Designing a minibinder against SAT2

The target is SAT2 from Bugula neritina, with this sequence: MAAIIRDVEQKDFTELRSLMLENAARQDLGVTRLPSVEKLAIDCLKSQPPKFNCLVCEEGDRIVGYAIYSFGYSTWMARVLNIDDFHTQPHCEYEVKYKLLKRLIKIAIEKDCKRTAWTSSASDHDEFWTKQGAVDVTVTEAWHQCRVDKSNFNTSKLK

Our starting binder is: RFTERERERNAGEFRFLYRIMEDIFESDDLDGEQRELLLRRYTDFMRERGDDEEAEAFYERYR

Every structure and outcome here is computed, and no binding has been measured.

We begin with E48Y in the binder's second helix, which ranks about level with the start. The glutamate has no steady partner, while tyrosine rests against the target's K114. However, binder R41 loses its hydrogen bond to the backbone of target I109, perhaps cancelling the gain. The start remains the running best.

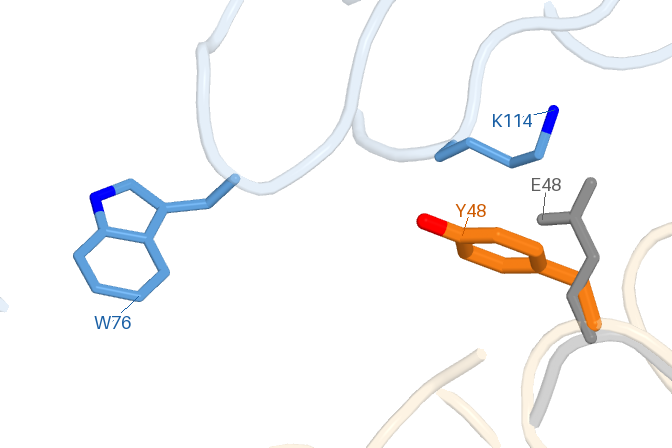
E48Y near target W76 and K114, with the old binder laid onto the new pose, the old side chain gray, the new one orange and target residues blue. In every panel, a dashed line is a polar contact in that particular model; some don't hold up in repeat predictions, and the text doesn't count them.

E13M, in the first helix, also makes little difference in silico. Glutamate only grazes the target's G133, and methionine settles against it. Glycine offers little surface to bury, which may be why. We keep E13.

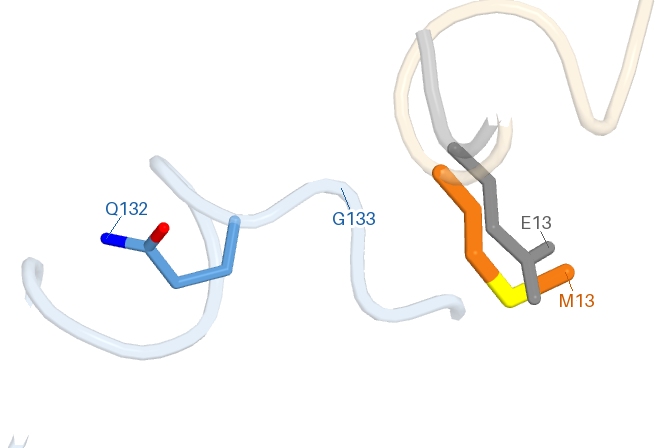
E13M with target Q132 and G133.

F16L+D23N is predicted to bind far worse. F16 lies against the target's L101 and Q132, while D23 hydrogen-bonds to Y98 and forms a salt bridge with K102. The variant cannot be placed confidently on the target. Losing the charge or shrinking the ring could be responsible, and we cannot separate them.

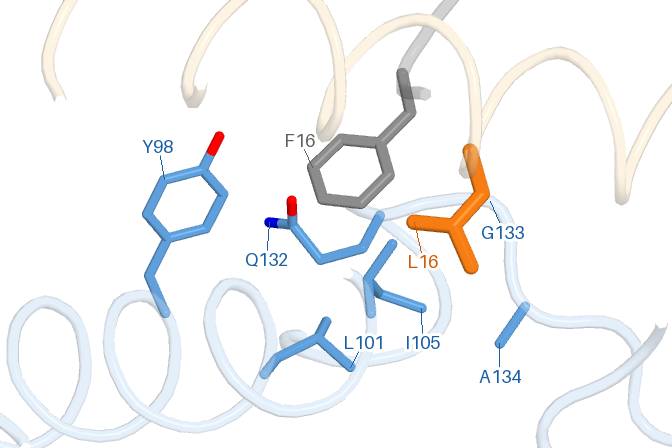
F16L with target Y98, L101, I105 and Q132.

Next, E13M+L38V ranks lower, with an uncertain pose. L38, in the second helix, touches the target's K106, I109 and E110. Since E13M alone is neutral, suspicion falls on valine, which has less reach and is less comfortable in a helix.

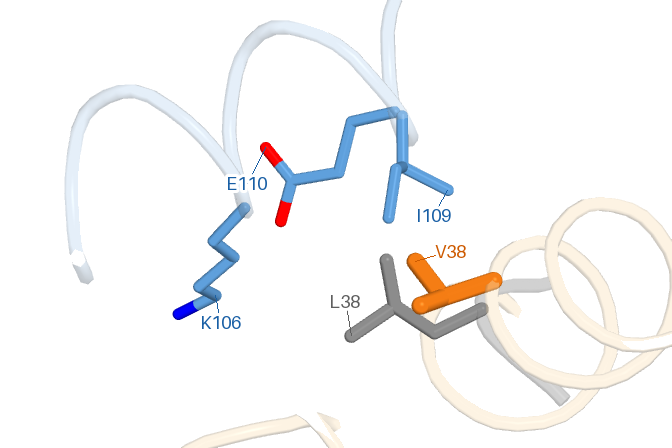
L38V with target K106, I109 and E110.

Q34A is expected to hurt as well. The glutamine, in the second helix, hydrogen-bonds to the target's E110, which alanine's methyl group cannot do. That loss is a plausible cause, though the new pose is too doubtful to inspect.

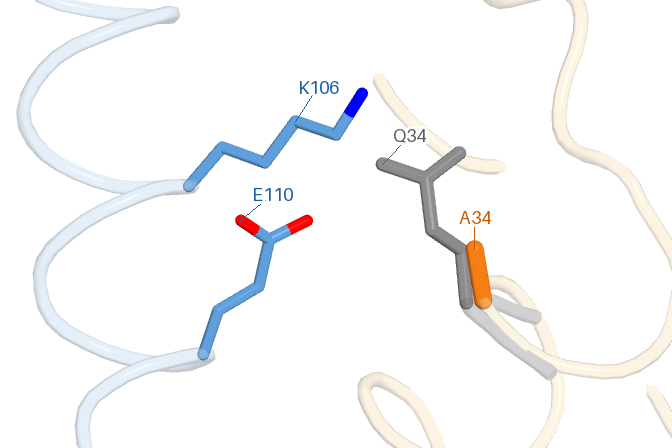
Q34A with target K106 and E110.

With E13D+D28Y, the ranking hardly moves. Position 13 still just brushes the target. In the binder's loop, D28 gives up salt bridges with target K102 and K106, but tyrosine lies along those lysines and hydrogen-bonds to R103, and binder S27 gains a hydrogen bond to K102. This looks like an even trade, and we carry neither substitution forward.

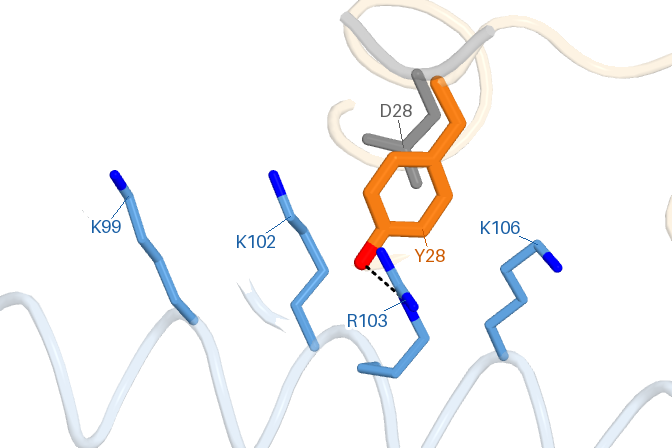
D28Y with target K102, R103 and K106.

I20F+R41L underperforms badly in silico, leaving no trustworthy pose. I20 nestles among the target's Y98, K102 and I105, where a ring may not fit. R41 forms a salt bridge with target D112 and hydrogen-bonds to the backbone of I109 and E110, all beyond leucine's chemistry. Either substitution could do the damage.

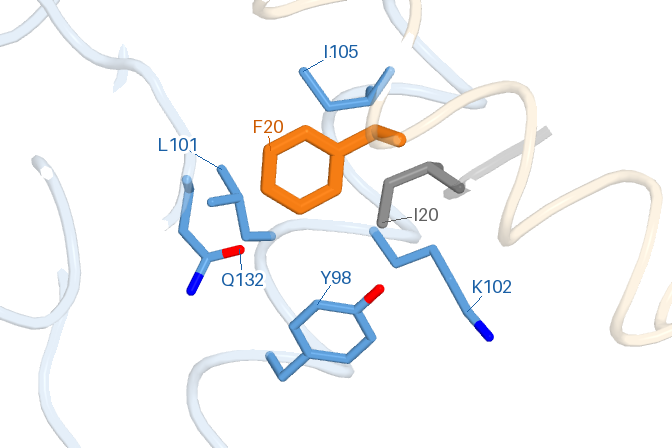
I20F with target Y98, K102 and I105.

L38K+R41Q is computed to be strongly unfavorable, again without a reliable placement. Glutamine can still donate hydrogen bonds, though it loses arginine's charge. Lysine replaces a leucine that covers the target's I109 and brings a positive charge near K106. Its share of the loss is unknown.

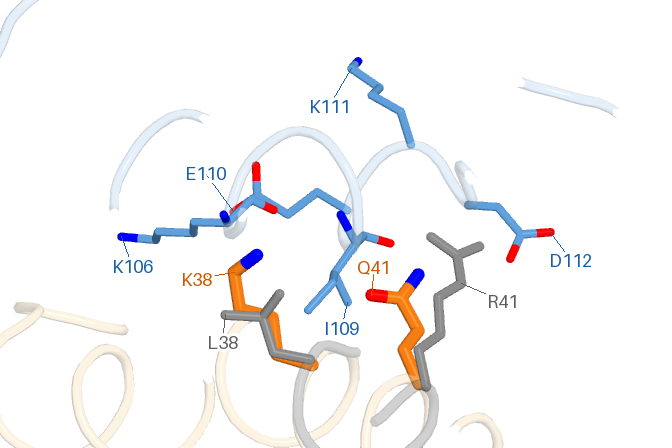
L38K+R41Q laid onto the earlier design's pose, with target K106, I109, E110 and D112.

I20H, on its own, ranks far lower. With the pose unresolved, we infer that a flat, polar ring is a poor replacement for isoleucine against the target's Y98, I105 and the carbon chain of K102.

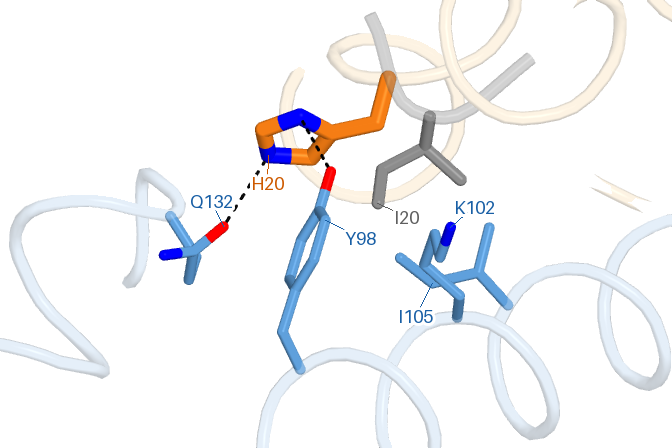
I20H with target Y98, K102 and I105.

L17F+R41N is predicted to bind better. In the first helix, L17 scarcely reaches the target's I105, whereas phenylalanine contacts I105, I109 and R115. N41 loses the D112 salt bridge but keeps the backbone hydrogen bonds to I109 and E110, so that bridge appears dispensable. Binder F16, Y42 and F45 also gain contacts with target I105, I109 and K114, respectively. Fuller hydrophobic packing may explain the gain, but credit belongs to the pair. This becomes the running best.

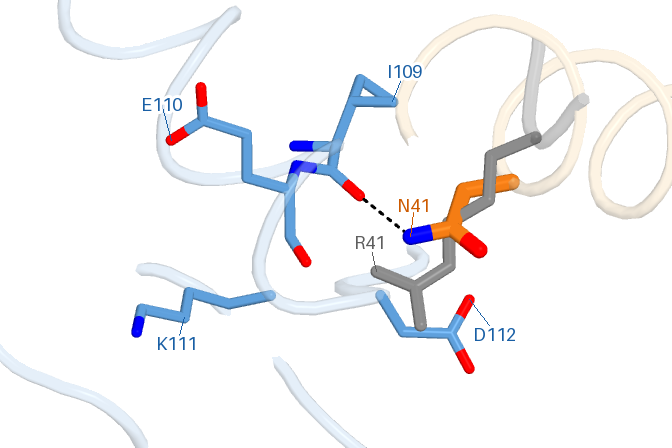
R41N with target I109, E110 and D112.

On that background, M21F+L37M is expected to hurt severely, and its pose is uncertain. M21 touches the target's I109, and L37 touches E110. A rigid ring might crowd a spot that flexible methionine fits, although this design does not isolate it.

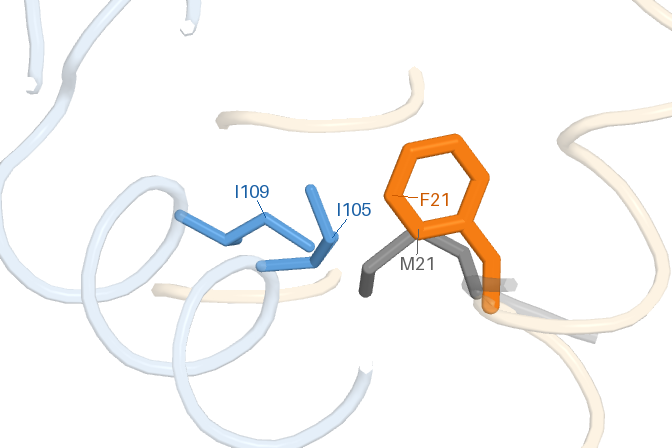
M21F with target I105 and I109.

E13N+D23E ranks below the running best. There, E13 forms a salt bridge with the target's R115, whereas asparagine only skims G133, A134 and V135. The longer E23 keeps the hydrogen bond to target Y98 but loses the K102 salt bridge. Either missing charge pair may matter.

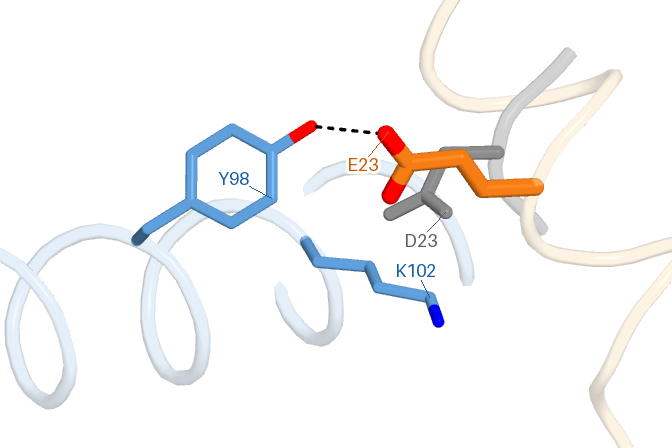
D23E with target Y98 and K102.

I24L underperforms in silico, even though it merely moves a branch. Both side chains, in the first helix, lie against the target's K102 and K106. Yet binder D28 loses its salt bridge with K106, and Q34 its hydrogen bond to E110. Isoleucine's shape may set the register for these polar contacts.

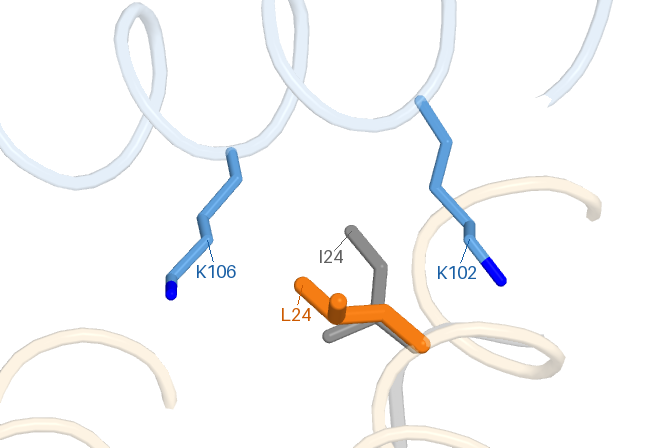
I24L with target K102 and K106.

L38K+N41Y is predicted to bind much worse, with no dependable pose. Lysine again replaces the leucine over the target's I109, while bulky tyrosine replaces the amide that bonds to the backbone of I109 and E110. Both designs containing L38K fare poorly, but both also alter position 41.

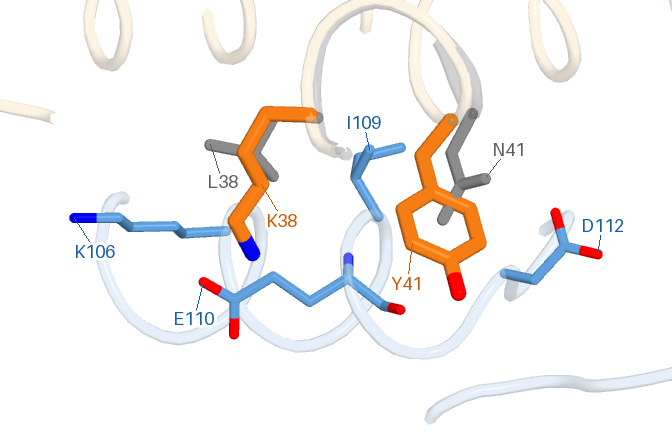
L38K+N41Y laid onto the earlier design's pose, with target K106, I109, E110 and D112.

L37W is computed to be very unfavorable too. Leucine leans on the target's E110, and tryptophan may be too large there, though the uncertain pose cannot confirm a clash.

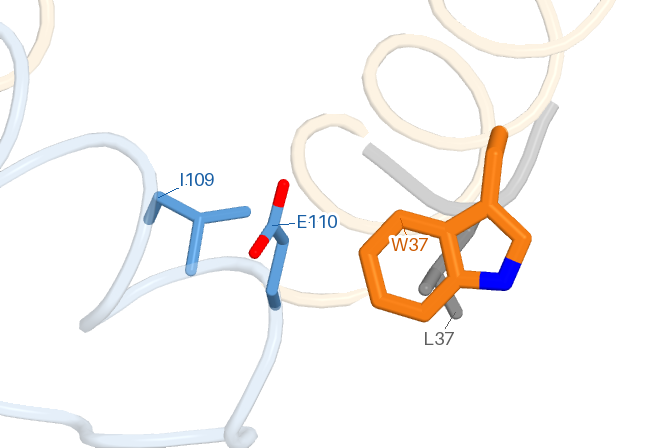
L37W with target I109 and E110.

We return to E48Y, and this time it outperforms the running best in silico. It gives up a salt bridge that E48 now makes with the target's K114, but the ring lies against that lysine and the tyrosine hydrogen-bonds to the backbone of W76. Binder F2 also meets target M77. The same substitution was neutral at the start, so its value seems to depend on L17F+R41N. We keep it.

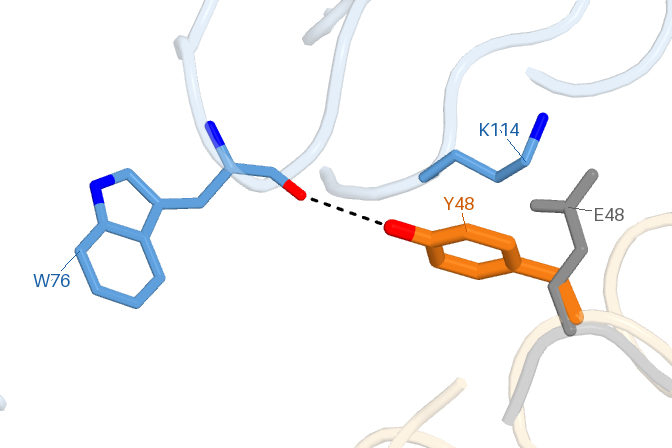
E48Y with target W76 and K114.

F16M+R49Y ranks higher still. M16 retains contact with the target's Q132 but lets go of L101 and I105. R49 has no lasting partner, whereas Y49 touches target M77 and hydrogen-bonds to the backbone of K114. Binder R19 gains a hydrogen bond to Q132, and F45 reaches I109. The new tyrosine is a tempting explanation, but neither substitution is tested alone. Both enter the running best.

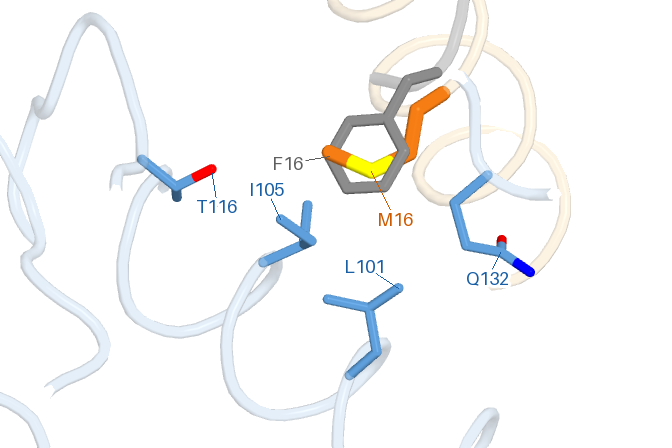
F16M with target L101, I105, T116 and Q132.

E13M+S27H leaves predicted binding about the same. Methionine swaps E13's hydrogen bond to the backbone of target T116 for contact with R115. S27 only grazes target K102, and histidine finds no steady partner. Neither is kept.

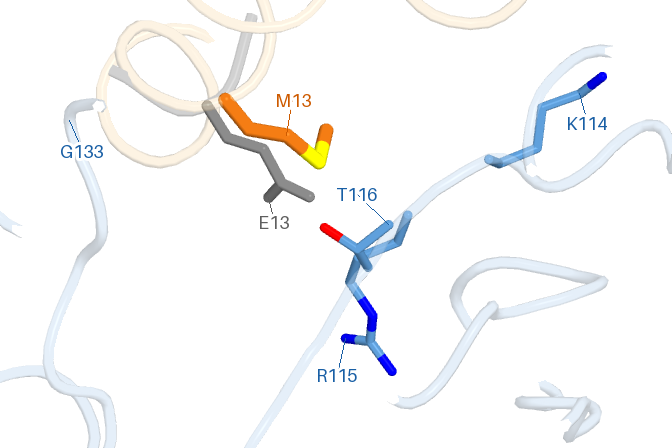
E13M with target R115 and T116.

L37M+D51E likewise ranks level and is set aside. Methionine touches the target's E110 as leucine does, and loop position 51 stays clear of the target with either acid. This tolerance points toward M21F as the likelier culprit in M21F+L37M.

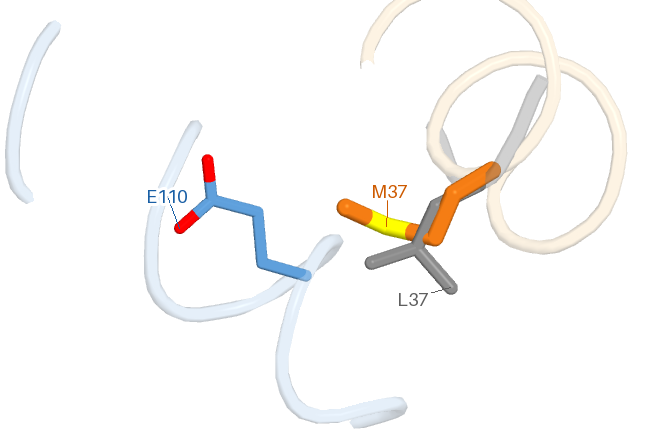
L37M with target E110.

The best design overall carries F16M+L17F+R41N+E48Y+R49Y, ranks far above the start and has a confidently predicted interface: RFTERERERNAGEFRMFYRIMEDIFESDDLDGEQRELLLRNYTDFMRYYGDDEEAEAFYERYR

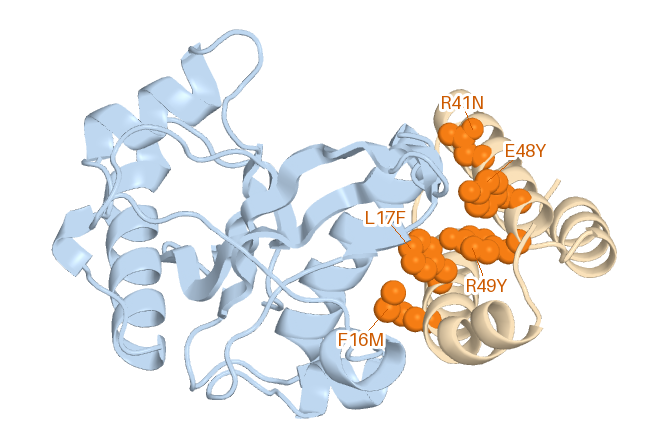
The final complex, with the target pale blue, the binder pale orange and the side chains that differ from the start as orange spheres.

So what does SAT2 want? The predictions favor hydrophobic cover for its helix from Y98 to E110, especially I105 and I109. That means an aromatic ring at binder position 17, isoleucine at 20 and 24, methionine at 21 and leucine at 38, with leucine or methionine at 37.

Around that core, they favor aspartate at 23 for the target's Y98 and K102, and a compact hydrogen-bond donor such as asparagine at 41 for the backbone of I109 and E110. Glutamine at 34 is worth retaining, although its bond to E110 is absent from the final model. With the core filled, tyrosines at 48 and 49 extend the interface to target W76, M77 and K114.

Binder positions 13, 27, 28 and 51 look more forgiving, and 16 accepts methionine. The predictions argue against rings at 20 and probably 21, leucine at 24 and tryptophan at 37, and, less certainly, against valine or lysine at 38 and leucine or tyrosine at 41.